# A nanobody against an Aeromonas phage tail assembly protein

The target was a phage tail assembly protein from Aeromonas, possibly just one domain of it: MSMKHQLRKPIQAHGEEIELLDMREPTGADIRELGLPYRINPEDSTIIVDARVVAKYISSLGAIPSSSVDQLSGGDFSALSMAVVGFFGNAE

The binder began as this 115-residue nanobody: QVQLQESGGGLVQAGGSLRLSCAVSGITVSSAVMYWYRQAPGKQRELVAIIDGDGTTMYADSAKGRFTISRDNTKNTVYLQMDNLKPEDTAVYYCNALGKYRLYWGQGTQVTVSS

Predicted structure:
Amino acid sequence: MSMKHQLRKPIQAHGEEIELLDMREPTGADIRELGLPYRINPEDSTIIVDARVVAKYISSLGAIPSSSVDQLSGGDFSALSMAVVGFFGNAE
Amino acid sequence: QVQLQESGGGLVQAGGSLRLSCAVSGITVSSAVMYWYRQAPGKQRELVAIIDGDGTTMYADSAKGRFTISRDNTKNTVYLQMDNLKPEDTAVYYCNALGKYRLYWGQGTQVTVSS
């Protein structure tokens, strides 16, 4: 299962311009290696998205180099962040 | 208190269409990230579609081209239009909201697609 995102601004990856990023679902191995892409604010229980960890997930799940992740527009990065967080929405 | 109530499920023949609704109270859908998930019997719950506060949408590979997520801010309701349904789409569908501090879940609506 994967999530597809049509990029608002194309990026360069693997020597070509891409307009569509396809992210696979994370595994337990991904979580062990990269950590959780969010943390809970202990004062008010709000979810704080960790952009550094999210960037690693985008690179790994989307199979693109970190330099390609750095090219994402803010809007594209934000949309992909929500997809990364969404993969962890299997809470009971 | 946040409440999400899914509706619109049912039995449909393959190739048919359904529109699911998620009525939301306690938070404003335009200021949250809204998700649709589904869970088939014996399988893990999977992410199907996302709409964020800006209206940007994303879809699972299995849904792209067939499903459309949308919202009506005046009714505080999120929709999942499902076209060209297949037996593999048979599942309980859940809406979910990422609000200020946690994920909120609805109770789900059953979609059954017969061959």
């Amino acid at each position: 299962m994967s999530m597809k995102h049509q990029l608002r601004k194309p990026i360069q990856a693997h020597g070509e311009e891409i307009e569509l990023l396809d992210m696979r679902e994370p595994t337990g191995a991904d979580i062990r290696e990269l950590g959780l892409p969010y943390r809970i604010n202990p004062e008010d229980s709000t979810i704080i998205v960790d952009a550094r960890v999210v960037a690693k997930y985008i690179s790994s799940l989307g199979a693109i180099p970190s330099s390609s992740v750095d090219q994402l527009s803010g809007g594209d990065f934000s949309a992909l962040s929500m997809a990364v967080v969404g993969f962890f929405g299997n809470a009971e | 208190q946040v409440q999400l109530q899914e509706s619109g499920g049912g039995l449909v023949q393959a190739g048919g269409s359904l529109r699911l609704s998620c009525a939301v109270s306690g938070i404003t859908v335009s200021s949250a990230v809204m998700y649709w998930y589904r869970q088939a019997p014996g399988k893990q719950r999977e992410l199907v579609a996302i709409i964020d506060g800006d209206g940007t949408t994303m879809y699972a590979d299995s849904a792209k081209g067939r499903f459309t997520i949308s919202r009506d801010n005046t009714k505080n309701t999120v929709y999942l239009q499902m076209d060209n349904l297949k037996p593999e789409d048979t599942a309980v569908y859940y809406c979910n909201a990422l609000g200020k501090y946690r994920l909120y879940w609805g109770q789900g609506t059953q979609v059954t697609v017969s061959s």

Let's get our bearings, numbering each chain sequentially rather than by an antibody scheme. The site centered on a target helix bearing Ala79, Met82, Ala83 and Gly86, flanked by strands around Met3 and Thr46. The nanobody met it with its CDR loops and its framework. Every structure and every change in binding here was predicted, and none was measured. Each mutant was compared with its parent, the best design up to that point.

## The face against the helix

We begin on the nanobody with Tyr35Asn, which ranked far worse. In the parent, this CDR1 tyrosine hydrogen-bonded to the backbone of target Met82 and lay against Gly86. Asparagine can donate a hydrogen bond too, but probably could not reach as far, and the mutant had no reliable binding mode.

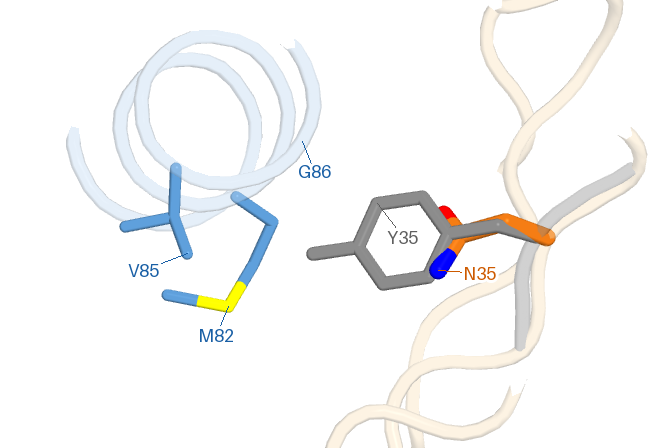
Tyr35Asn overlaid on the parent's pose near Met82, Val85 and Gly86, with the old side chain gray, the new one orange and the target's residues blue. In every panel, a dashed line is a polar contact in that particular model; a bond that most other predictions lack is treated as absent in the text.

Tyr35Val also ranked far worse, leaving the complex uncertain. A glycine leaves a helix's backbone exposed, so a flat ring can settle close to it. Valine offers neither that ring nor a hydroxyl.

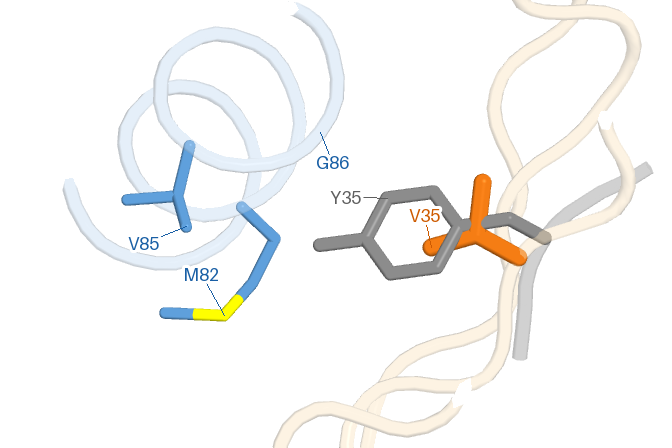
Tyr35Val beside target Met82, Val85 and Gly86.

Over in CDR2, Ile50Met ranked far below the parent. The isoleucine had rested against target Met3 and Ala83, spanning strand and helix, while the mutant could not be placed with confidence. Methionine is also hydrophobic, so I suspect its longer, more flexible shape.

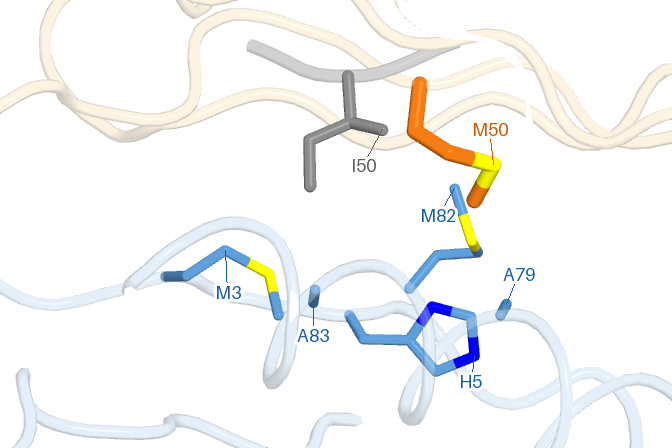
Ile50Met among target Met3, His5, Ala79, Met82 and Ala83.

## CDR3 and the neighboring helix contacts

Tyr101Gln ranked better and became the parent. Like the tyrosine, the CDR3 glutamine touched target Thr46, but now its backbone also hydrogen-bonded to that of Ile47. Elsewhere, binder Arg102 gained a hydrogen bond to the backbone of target Asp44, and binder Asp54 a salt bridge with target Arg8. A slimmer, polar side chain may suit this strand edge.

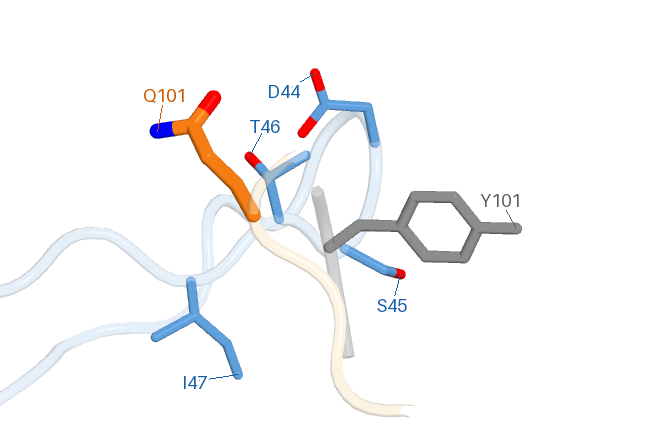
Tyr101Gln alongside target Asp44, Ser45, Thr46 and Ile47.

Nearby, Leu98Arg ranked far worse. The leucine had only grazed target Met82 and Val85, yet with arginine there was no dependable pose. Burying a charge among such nonpolar neighbors would likely be costly.

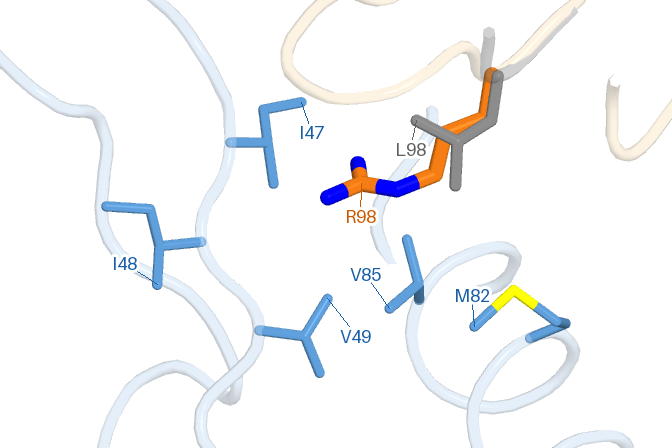
Leu98Arg overlaid on the parent's pose near target Ile47, Val49, Met82 and Val85.

Back in CDR1, Tyr35Ile ranked far worse, with no trustworthy model of the complex. Isoleucine is larger than valine, but its side chain still cannot hydrogen-bond to the backbone of target Met82.

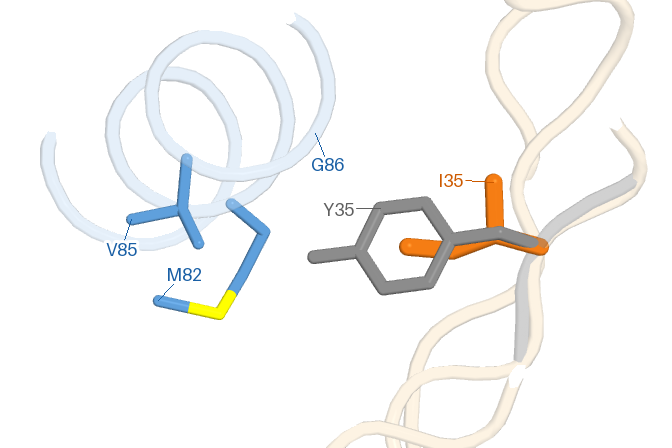
Tyr35Ile overlaid on the parent's pose by target Met82, Val85 and Gly86.

Tyr35Leu likewise ranked far behind and left the pose unresolved. Moving the branch point outward did not help, suggesting that hydrophobic bulk alone could not replace the tyrosine over target Gly86.

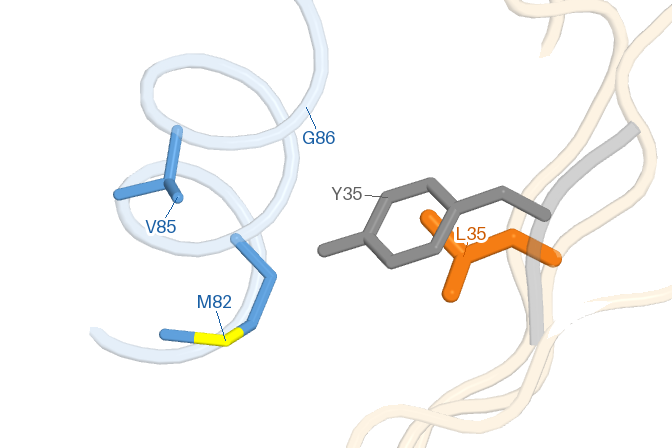
Tyr35Leu facing target Met82, Val85 and Gly86.

In CDR2, Met58His ranked far worse. The methionine had lain against target His5 and Ala79, and no convincing arrangement emerged without it. A rigid, polar ring may fit poorly where a pliable, nonpolar chain had been.

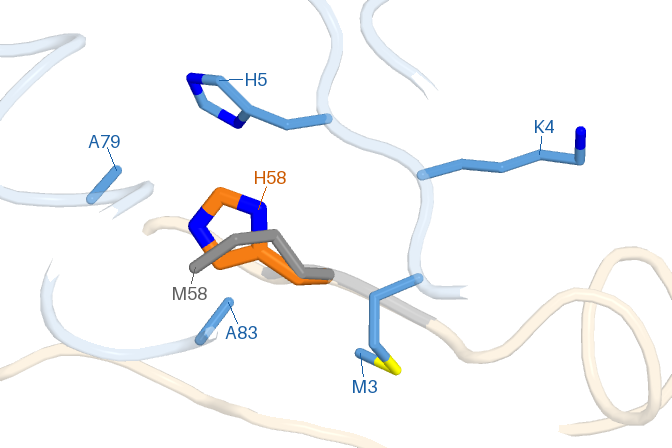
Met58His overlaid on the parent's pose near target Met3, His5, Ala79 and Ala83.

Leu98Phe ranked better and was carried forward with Gln101. Where leucine had brushed the helix, phenylalanine nestled against target Ile47, Val49 and Met82, apparently filling a hydrophobic hollow between strand and helix. That seems to have outweighed losing binder Asp61's salt bridge with target Lys4 and binder Arg102's contact with Thr46.

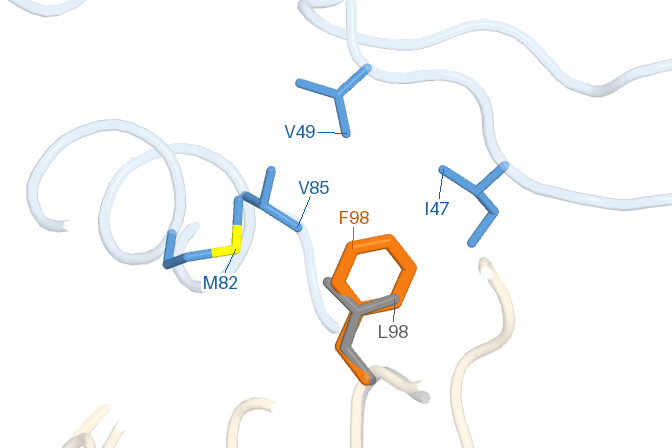
Leu98Phe among target Ile47, Val49, Met82 and Val85.

## Around CDR2

Asp52Gln ranked worse. The aspartate had scarcely reached target Ala79, whereas glutamine pressed against it. Binder Met58 picked up target Ala83, and binder Asp61 regained its salt bridge with Lys4, though it also approached the like charge of target Asp22. Binder Trp105 lost a hydrogen bond to the backbone of target Asn90. Notice that closer contact did not mean a better design; perhaps the longer chain crowded the helix.

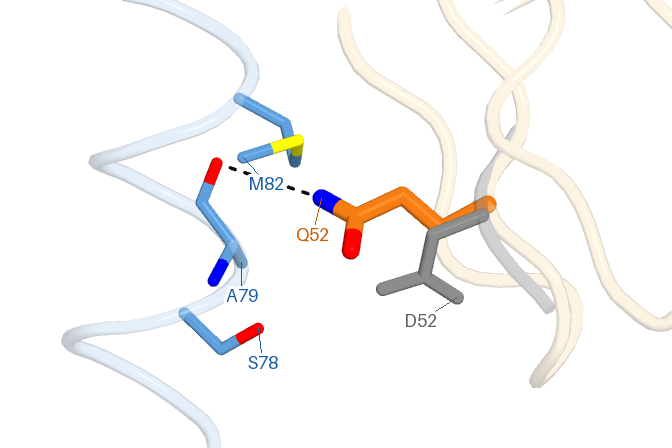
Asp52Gln next to target Ser78, Ala79 and Met82.

Tyr59Thr ranked about level with the parent and was not kept. The backbone hydrogen bond to target Lys4 gave way to faint contact with Ser2, Met3 and Lys4, and binder Trp105 let go of Asn90. New contacts may have compensated: binder Arg45 hydrogen-bonded to the backbone of target Gly89, while binder Met58 and Asp61 touched Ala83 and Lys4, respectively.

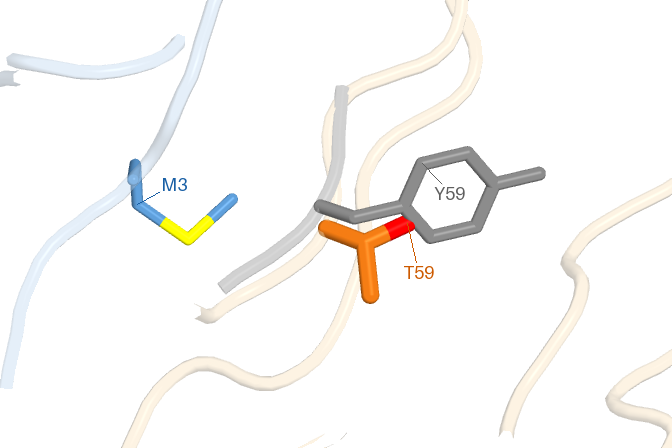
Tyr59Thr near target Met3.

## Along the helix and its flanking strands

Tyr35Ile, now in the parent carrying Phe98 and Gln101, again ranked far worse and gave no credible pose. Here the tyrosine had leaned on target Met82 as well as Gly86, while keeping its hydrogen bond. The CDR3 substitutions evidently could not cover for its loss.

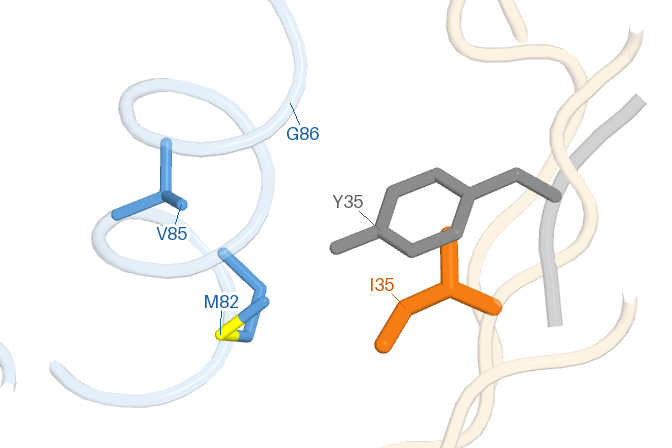
Tyr35Ile against target Met82, Val85 and Gly86.

The reversion Gln101Tyr ranked worse. Interestingly, tyrosine kept both the contact with target Thr46 and the backbone hydrogen bond to Ile47, so that bond did not require glutamine. Binder Trp105 lost its hydrogen bond to Asn90, but the local contacts do not explain glutamine's advantage.

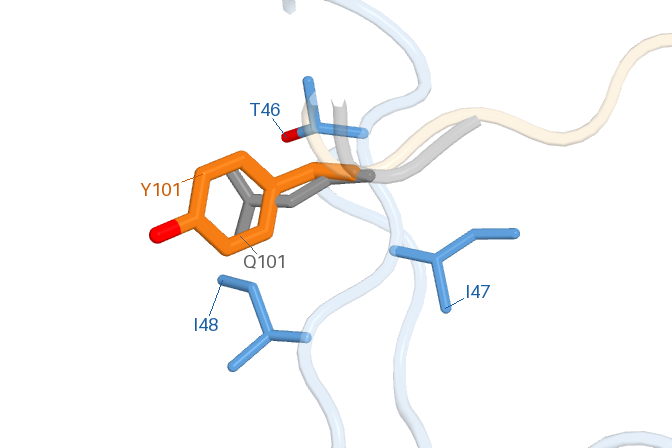
Gln101Tyr alongside target Thr46, Ile47 and Ile48.

Ile50Gln ranked far worse, with no well-defined pose. It introduced a polar amide where isoleucine had met nonpolar target Met3 and Ala83. Taken with the methionine mutant, this suggests a need for a compact, branched hydrophobic side chain.

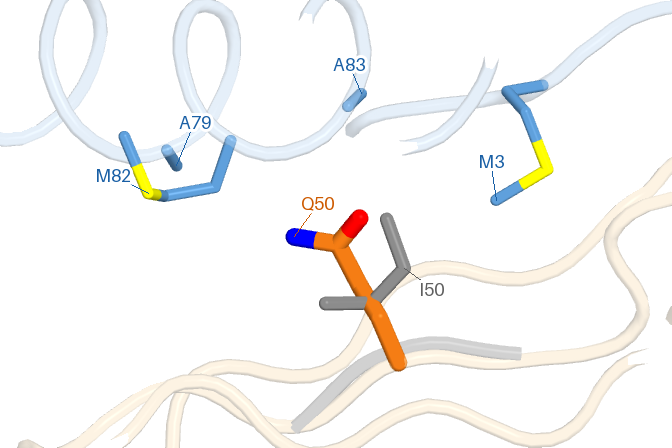
Ile50Gln overlaid on the parent's pose near target Met3, Ala79, Met82 and Ala83.

Asp52Thr ranked better and became the new parent. The aspartate's glancing touch on target Ala79 disappeared, and threonine made no lasting contact of its own. Binder Trp105 again lost its hydrogen bond to Asn90, so that loss was a poor guide to ranking. The contacts do not account for this gain, although threonine may have removed a charge beside the helix without adding glutamine's length.

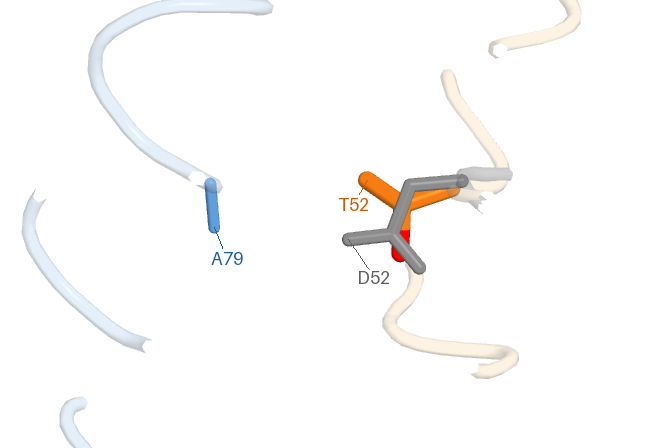
Asp52Thr near target Ala79.

Phe98Val ranked far below this parent. The ring had engaged target Ile47, Val49 and Met82, while valine held on to none of them, presumably because it was too short. Binder Asp61 recovered its salt bridge with target Lys4, which did not rescue the mutant.

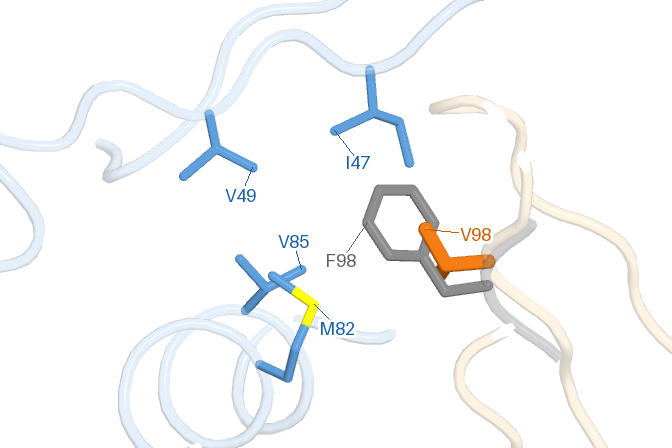
Phe98Val among target Ile47, Val49, Met82 and Val85.

Tyr35Asp ranked far worse, and the nanobody shifted on the target. The tyrosine's hold on Met82 and Gly86 was replaced by a marginal contact with target Ile40. Binder Tyr37 lost its hydrogen bond to the Gly86 backbone, and binder Leu47 came away from Met3 and Gly86. A short carboxylate cannot donate a hydrogen bond to a backbone carbonyl, and the shift suggests that tyrosine had helped position this whole face.

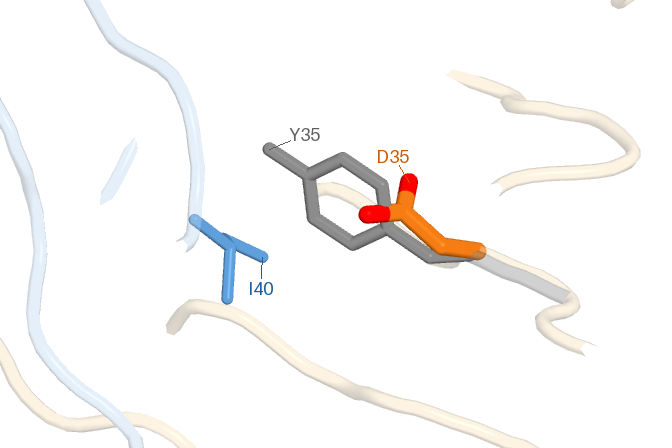
Tyr35Asp near target Ile40, with the parent overlaid on the mutant's pose.

## The whole interface

The best design carried Asp52Thr/Leu98Phe/Tyr101Gln and ranked far better than the starting nanobody, with a confidently predicted interface.

Here is its sequence: QVQLQESGGGLVQAGGSLRLSCAVSGITVSSAVMYWYRQAPGKQRELVAIITGDGTTMYADSAKGRFTISRDNTKNTVYLQMDNLKPEDTAVYYCNAFGKQRLYWGQGTQVTVSS

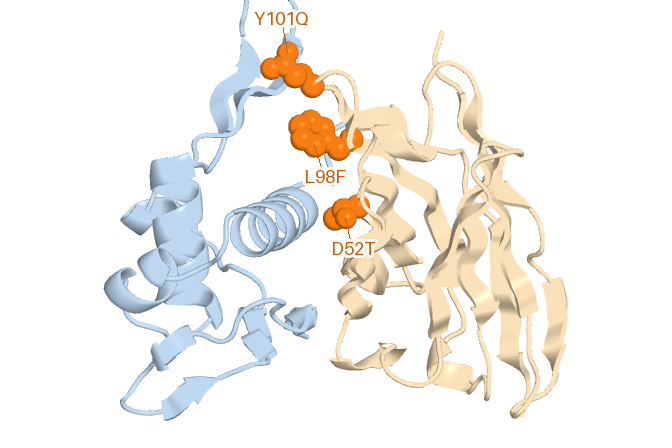
The final complex, with the target pale blue, the binder pale orange and the side chains changed by Asp52Thr/Leu98Phe/Tyr101Gln as orange spheres.

So what does this target want from a binder? Over the helix, the predictions favor Tyr35, covering target Met82 and Gly86 and hydrogen-bonding to the backbone. No other aromatic was tried there, so the roles of ring and hydroxyl remain unseparated. Beside it, they favor compact, hydrophobic Ile50 against target Met3 and Ala83, and flexible Met58 against His5 and Ala79. Framework Tyr37 and Leu47 also met the helix, though neither was varied.

In CDR3, the predictions favor a large nonpolar ring, Phe98, against target Ile47, Val49 and Met82, and glutamine over tyrosine at position 101. At the margin, small, neutral Thr52 was preferred, while position 59 tolerated threonine.

They argue against shorter polar or aliphatic residues at 35, longer flexible chains at 50, histidine at 58, glutamine at 52, and a charged or undersized side chain at 98. Above all, they favor a close, largely hydrophobic fit around the Met82 helix, supported by hydrogen bonds to the target's backbone.